# Designing a minibinder against a DUF7344 domain-containing protein from Halobacteria

Target sequence: MTTETSNAESRTGTDSLPANTIFELLLDDQRRDALQYLSGKVGAVALEDLVAQVALRDGEASGTRVDAITAGFRHNHLPKLIDAAVVRYDTDAGTVERRPEAAALDPFLQLARRYEP

Starting binder: DLLEYLFQFLDDEAVEELTLEEAADVLMALFEYMKELMKAMEENPESADGPELKEKKATMMKIFEKVFKRFKELEEEANQ

Computed backbone of the complex, before any changes:
């Protein structure tokens, strides 16, 4: 139980994520790009496809860069997204799927998309 | 100047007077400021433990909470 539990009351799913959770999730460019990609998808996507899309937006799609981004998602970004209950990860399929709770992020994701050329 | 601009939104009246587009602008400014703050913390790890940077981060999170709540309210009104 050493995960950074926020006391889990923010996981009711009816209200929304705590504002500080939203802020921290969206601060990282790669996490934000991943969430934007997932918002346009129906169902689960392979982690490899998610990372490839993030790498394309980063402007560097080399194999070494893709491997580094993958490691960052496995060890940092996915745990944060899972802990916040905005995605789920299927270890057997290797897929990431956006949870309904992530809808709380949509107003800001749409806003960020409008202001990013 | 940007910090002074953002700090005004600790005041609930200033937040209530925001239009939808102004709230969006404030949210984007907060993210840009926080990205710079976190970059500075990485470049100077000793100052990252300092109370000034921690206080700035906490203050920016508080402003974000107020303005994002207002933004969501304004967006709901626009959809009605």
């Amino acid at each position: 139980m050493t995960t950074e539990t926020s006391n889990a009351e923010s996981r009711t799913g009816t209200d929304s994520l705590p504002a500080n959770t939203i802020f921290e999730l969206l601060l990282d460019d790669q996490r934000r790009d991943a969430l934007q990609y997932l918002s346009g998808k129906v169902g689960a996507v392979a982690l490899e496809d998610l990372v490839a899309q993030v790498a394309l937006r980063d402007g560097e799609a080399s194999g070494t860069r893709v491997d580094a981004i993958t490691a960052g998602f496995r060890h940092n970004h996915l745990p944060k997204l899972i802990d916040a209950a905005v995605v789920r990860y299927d270890t057997d399929a290797g897929t990431v799927e956006r949870r309904p709770e992530a809808a709380a992020l949509d107003p800001f994701l749409q806003l960020a998309r409008r202001y990013e050329p | 100047d940007l910090l002074e601009y953002l700090f005004q939104f600790l005041d609930d009246e200033a937040v209530e007077e925001l239009t939808l587009e102004e709230a969006a602008d404030v949210l984007m400014a907060l993210f840009e400021y926080m990205k710079e703050l976190m970059k500075a913390m990485e470049e100077n790890p000793e100052s990252a433990d300092g109370p000034e940077l921690k206080e700035k981060k906490a203050t920016m999170m508080k402003i974000f909470e107020k303005v994002f709540k207002r933004f969501k309210e304004l967006e709901e009104e626009a959809n009605q």

All structures and binding outcomes here are computed, not measured.

## Trial 1: L27M + K72P

What do methionine in the binder's helix 3 and proline in its helix 4 do?

Result: The pair is expected to hurt, so the starting binder remains the working design. Neither version docks convincingly, though proline may disrupt the helix.

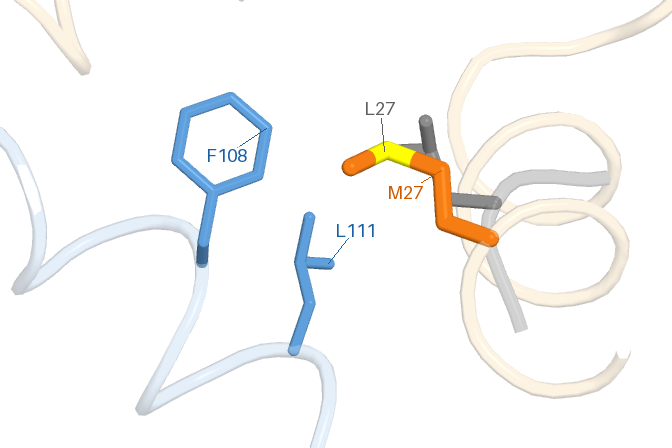
L27M near target Phe108 and Leu111, with the old side chain gray, the new one orange and target residues blue. Only one of the repeated predictions is pictured each time, with dashes for its possible hydrogen bonds; the discussion ignores those that don't recur across predictions.

## Trial 2: M60V + E65L

How do valine and leucine fare in helix 4?

Result: The modelled interaction gets weaker, and both are dropped. There is no reliable docking to explain why.

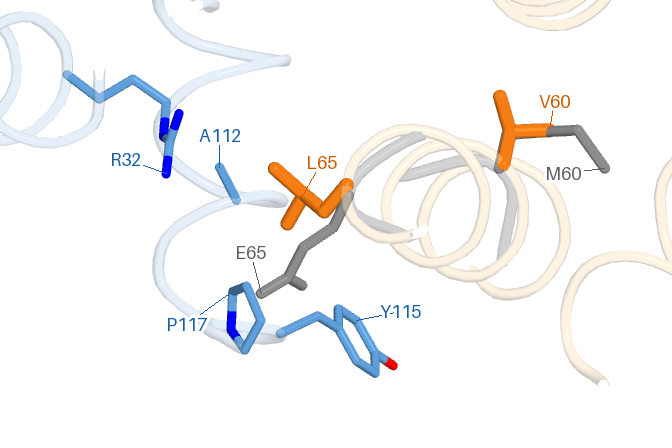
M60V + E65L near target Arg32, Ala112 and Tyr115, with the old binder overlaid on the new pose.

## Trial 3: E21Y + F64K

What if helix 3 gains a ring and helix 4 loses one?

Result: This is predicted to weaken binding and is discarded. The binder's placement stays uncertain, but lysine may be costly in a previously hydrophobic position.

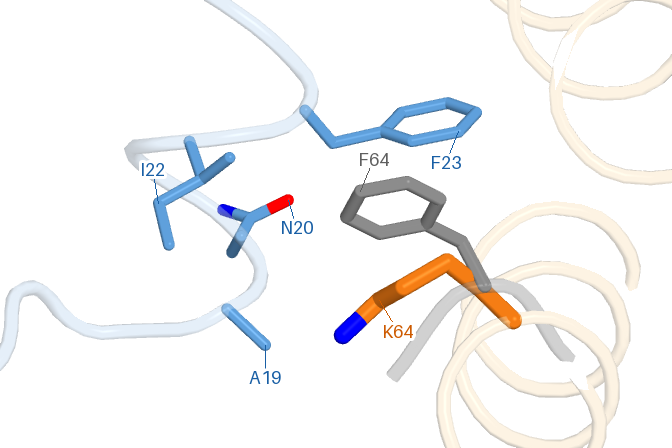
F64K beside target Ala19, Ile22 and Phe23.

## Trial 4: D25N + L27Y

What comes of removing a charge and adding a tyrosine in helix 3?

Result: The changes are expected to hurt and are not kept. No dependable interface emerges to suggest a cause.

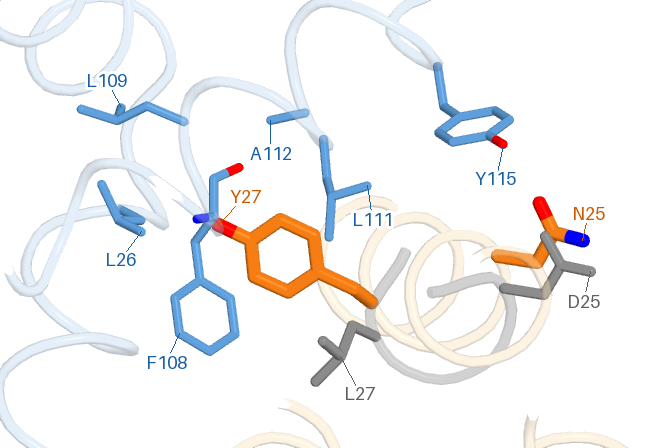
D25N + L27Y near target Phe108, Leu111 and Tyr115.

## Trial 5: K57Y + F68H

How does helix 4 respond to tyrosine and histidine?

Result: Predicted binding weakens, so the working design stands. The pose is still too uncertain to interpret.

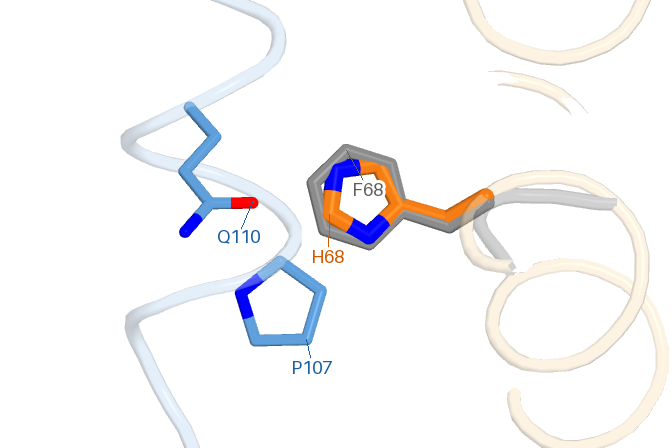
F68H near target Pro107 and Gln110, with the old binder overlaid on the new pose.

## Trial 6: F31L + F71Y

What if one binder phenylalanine becomes leucine and another gains a hydroxyl?

Result: The modelled interaction is about the same, still without a settled pose. Neither change is adopted.

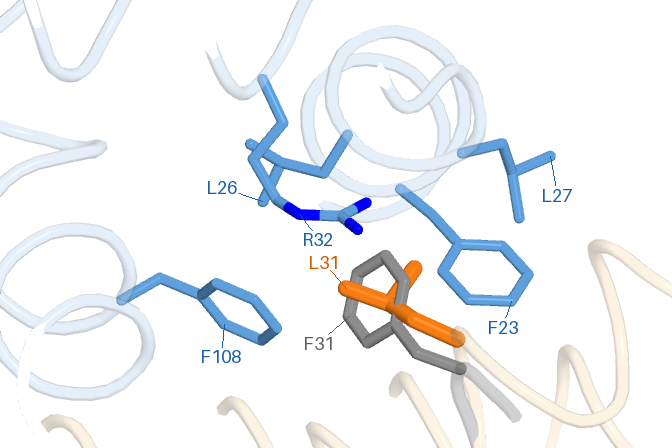
F31L near target Phe23, Leu26 and Leu27.

## Trial 7: L30V + M61T

What do shorter, beta-branched side chains do in helices 3 and 4?

Result: The modelled interaction gets much stronger, and this becomes the working design. A well-defined pose appears, with binder Val30 against target Phe23 and binder Thr61 against target Asn20 and Phe23. The shorter side chains may make room for that ring, though their separate contributions are unknown.

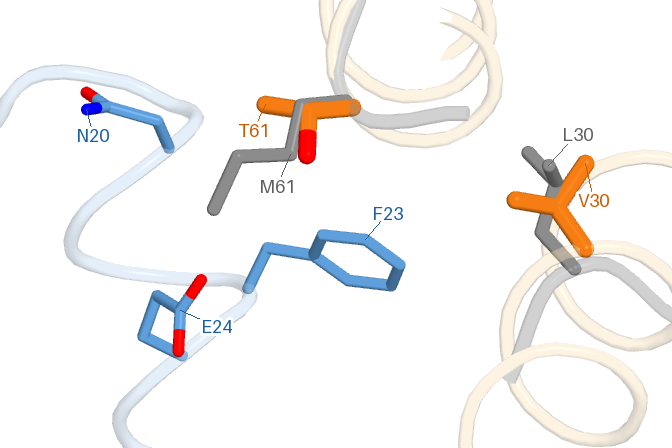
L30V + M61T around target Asn20 and Phe23.

## Trial 8: E65I + F68L

How do two aliphatic replacements in helix 4 fare?

Result: They are expected to hurt badly and are rejected. Binder Glu65 had rested on target Ala19, and binder Phe68 on target Pro107 and Phe108. Now the whole pose becomes unreliable, obscuring which change matters.

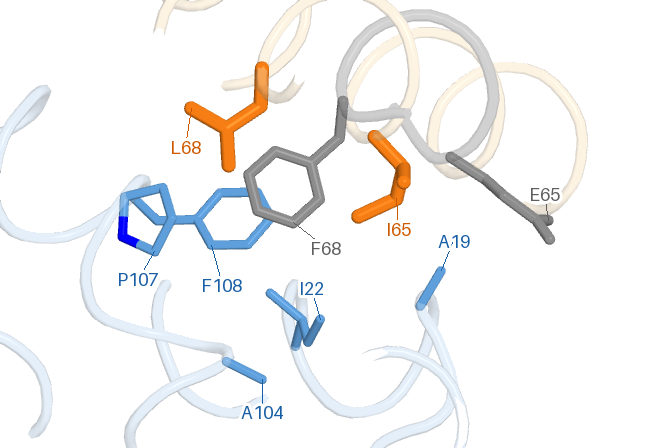
E65I + F68L near target Ala19, Pro107 and Phe108.

## Trial 9: F68S + K72L

What if a ring shrinks to serine while the lysine a turn away becomes leucine?

Result: This is predicted to strengthen binding, and both changes join the working design. Binder Ser68 keeps target Phe108 but gives up Pro107, while binder Leu72 covers both, where lysine reached only Pro107. Leucine plausibly suits this nonpolar patch, with serine leaving it room. Contact with target Phe108 also shifts from binder Met28 and Phe31 to binder Leu27.

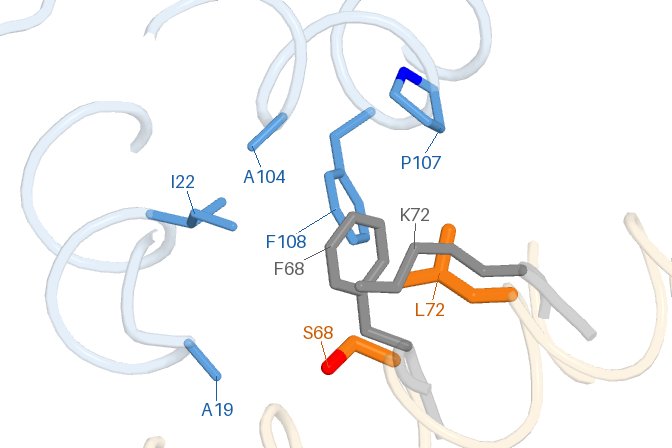
F68S + K72L beside target Pro107 and Phe108.

## Trial 10: M34Q + E65A

What happens with a polar side chain at binder position 34 and a small one at 65?

Result: Little difference in binding is predicted, and the working design stays. Binder Gln34 lies against target Phe23 and Leu27 as methionine did, while binder Ala65 only grazes target Ala19. Both positions seem to have some latitude.

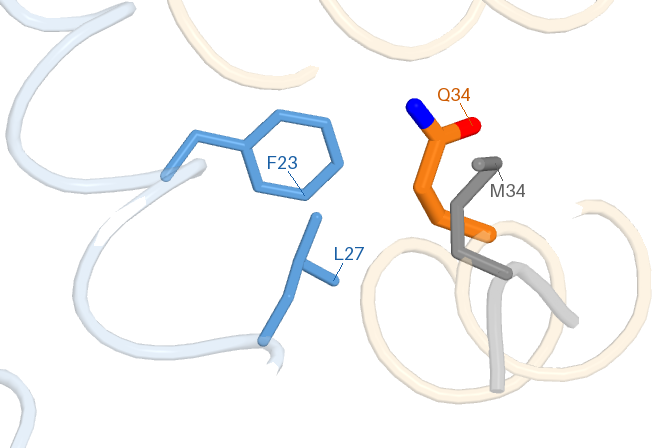
M34Q beside target Phe23 and Leu27.

## Trial 11: M28F + F64M

What if methionine and phenylalanine trade places in the binder?

Result: The modelled interaction gets far weaker, and the swap is dropped. Binder Phe28 keeps target Tyr115 but loses Leu111 and Ala112. Binder Met64 keeps target Phe23 but loses Ala19, Ile22 and Phe108. Both replacements are hydrophobic, so shape probably matters here.

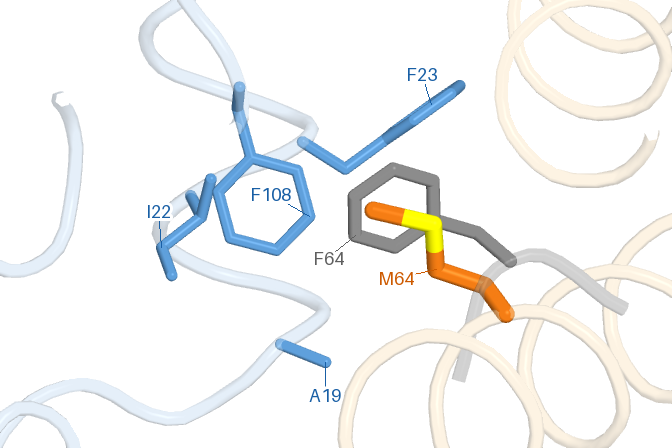
F64M near target Ala19, Ile22, Phe23 and Phe108.

## Trial 12: F31Y + L72Y

How do tyrosines fare at binder positions 31 and 72?

Result: They are predicted to weaken binding sharply and are discarded. Binder Phe31 had sat against target Phe23, Leu26 and Leu27, and binder Leu72 against target Pro107 and Phe108. Reliable docking disappears, perhaps because these nonpolar sites cannot accommodate extra bulk or hydroxyls.

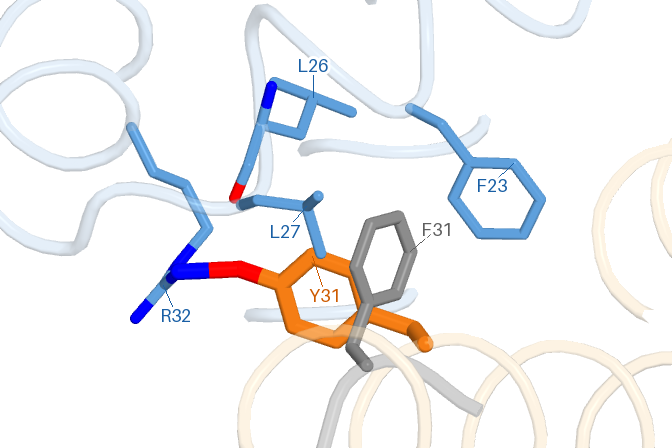
F31Y near target Phe23, Leu26 and Leu27.

## Trial 13: M34R + L72V

What do a positive charge in helix 3 and a shorter side chain in helix 4 bring?

Result: A large loss of binding is predicted, so neither is kept. Binder Arg34 retains target Phe23 and Leu27 and forms a salt bridge with target Glu24, but binder Lys57 loses its own bridge to that residue. Binder Val72 loses target Pro107 and hardly reaches Phe108, suggesting that valine is too short.

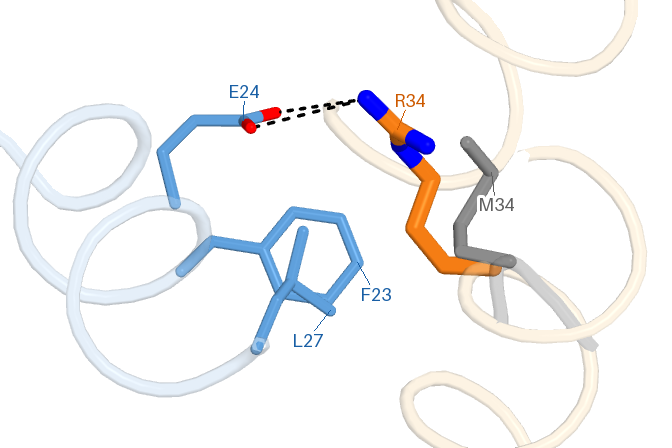
M34R near target Phe23, Glu24 and Leu27, with the old binder overlaid on the new pose.

## Trial 14: F64Y + S68V

What if binder position 64 gains a hydroxyl and position 68 loses one?

Result: This is expected to hurt greatly and is set aside. Binder Phe64 and Ser68 both met target Phe108, and the variant has no trustworthy pose. Either larger side chain could crowd that ring.

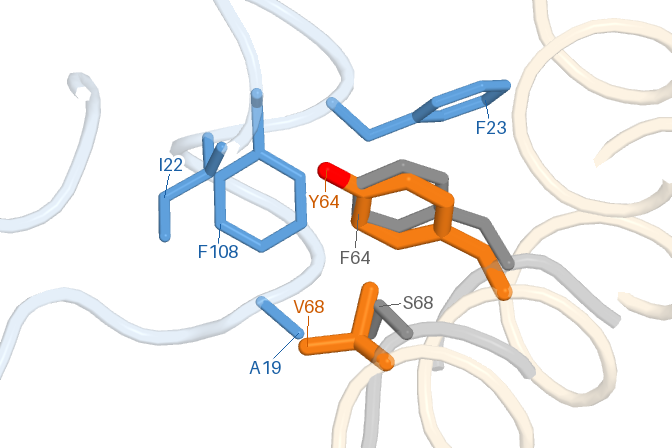
F64Y + S68V near target Ile22, Phe23 and Phe108.

## Trial 15: F31W + F64W

How does the interface take two tryptophans?

Result: Modelled binding falls steeply, and the working design is unchanged. Binder Trp31 and Trp64 form hydrogen bonds to the target backbone at Leu26 and Ala19, respectively. However, Trp31 trades target Phe23 and Leu27 for Arg32 and Ala112, and Trp64 loses target Ile22. The new bonds apparently cannot offset the altered packing.

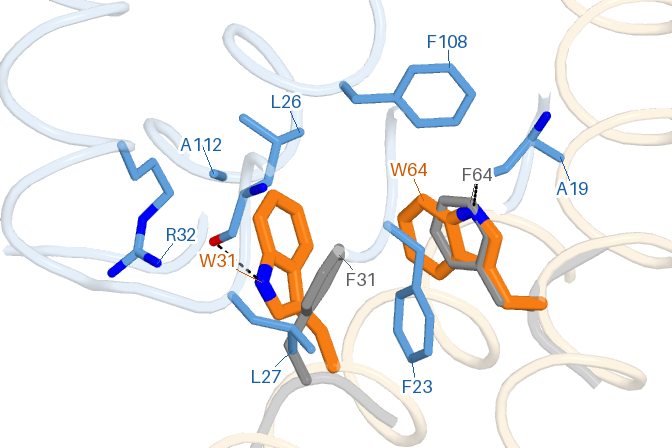
F31W + F64W among target Ala19, Phe23, Leu26 and Arg32.

## Trial 16: A24G + F31I

What comes of trimming two side chains in helix 3?

Result: The pair is expected to help and enters the working design. Binder Gly24 only brushes target Leu111 and Tyr115, where alanine sat against Leu111. Binder Ile31 keeps target Phe23 and Leu26 but releases Leu27. Meanwhile binder Phe71 gains target Pro107 and Leu111, so less bulk may let the helices settle differently, despite some lost contacts elsewhere.

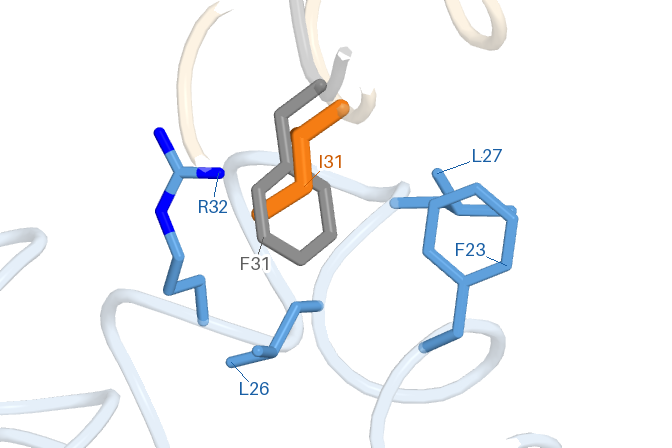
F31I beside target Phe23, Leu26 and Leu27.

## Trial 17: F7Y + M38L

What do tyrosine in helix 1 and leucine in helix 3 do?

Result: Predicted binding is essentially unchanged, and neither is carried forward. Binder position 7 makes no lasting target contact with either ring. Binder Leu38 meets target Leu27 more fully than methionine did, without evident benefit.

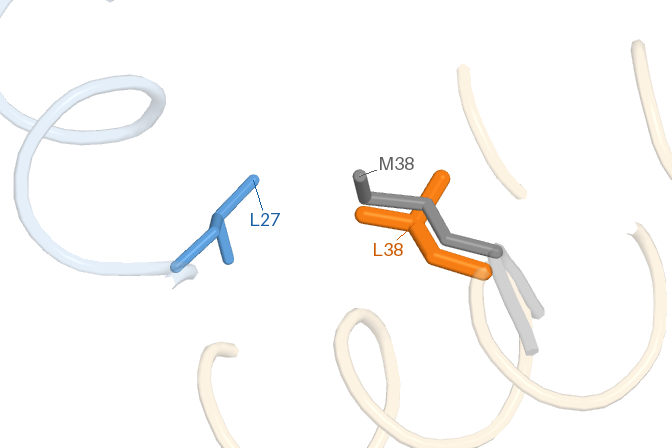
M38L beside target Leu27.

## Trial 18: M28L + M60N

What if two binder methionines become leucine and asparagine?

Result: The modelled interaction gets weaker, so both methionines stay. Binder Leu28 holds target Leu111 and Tyr115 but loses Ala112, and binder Asn60 largely withdraws from target Phe23. Methionine's flexible, nonpolar reach may suit both sites.

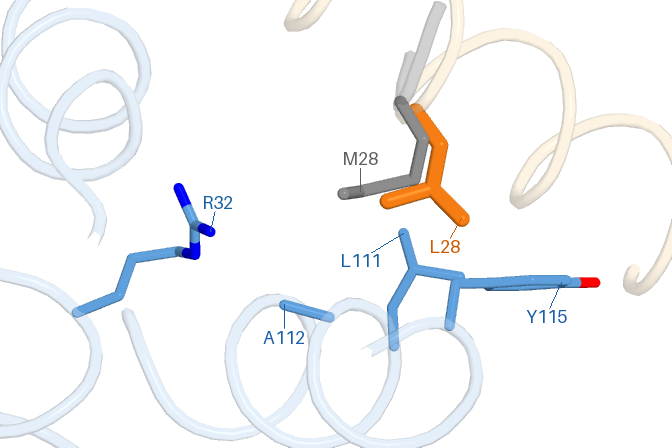
M28L near target Leu111, Ala112 and Tyr115.

## Trial 19: G24A + F71S

What if binder position 24 returns to alanine and Phe71 becomes serine?

Result: This is predicted to weaken binding severely and is rejected. The binder no longer docks reliably. Earlier designs docked with Ala24, so the likelier cause is removing the ring that covered target Pro107, Phe108 and Leu111.

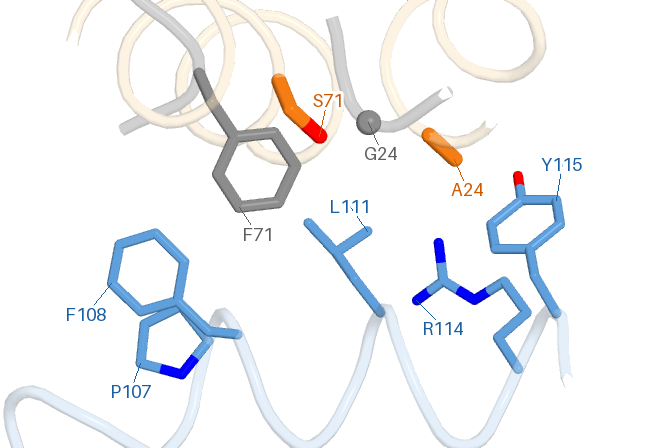
G24A + F71S near target Pro107, Phe108, Leu111 and Tyr115.

## The final design

The best design overall comes from trial 16 and carries A24G + L30V + F31I + M61T + F68S + K72L. It docks in a well-defined pose and is predicted to bind far more strongly than the starting binder.

Final binder: DLLEYLFQFLDDEAVEELTLEEAGDVLMAVIEYMKELMKAMEENPESADGPELKEKKATMTKIFEKVSKRFLELEEEANQ

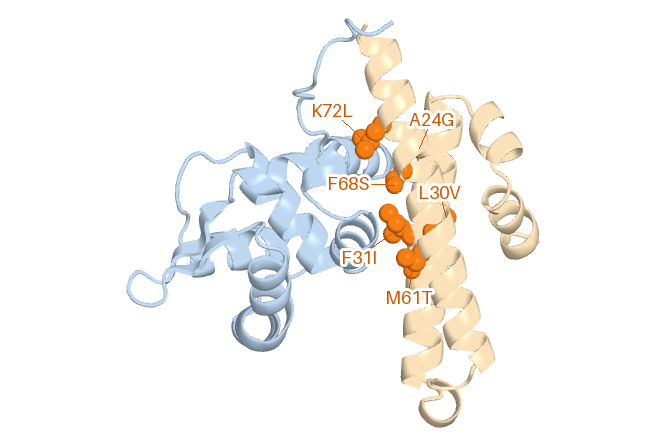
The final complex, with the target pale blue, the binder pale orange and side chains that differ from the start as orange spheres.

## What does this target want from a binder?

The predictions favor helices 3 and 4 covering two largely hydrophobic helical patches. Around target Phe23, they favor compact side chains at binder Val30, Ile31 and Thr61, with longer ones at Met34 and Met60. Binder Phe64 links this patch to target Phe108, and every variant replacing it fares worse.

Across target Pro107 to Tyr115, they favor nonpolar binder Leu27, Met28, Phe71 and Leu72, with small Gly24 and Ser68. At the edges, binder Asp25 hydrogen-bonds to target Tyr115, and binder Lys35 forms a salt bridge with target Asp29, though it also lies near the like-charged target Arg32.

The predictions disfavor tyrosine or tryptophan at binder positions 31 and 64, leucine or valine at 68, serine at 71, and valine or tyrosine at 72. Because the changes came in pairs, these preferences are inferred, but together they suggest that fit matters more than added bulk or an extra polar bond.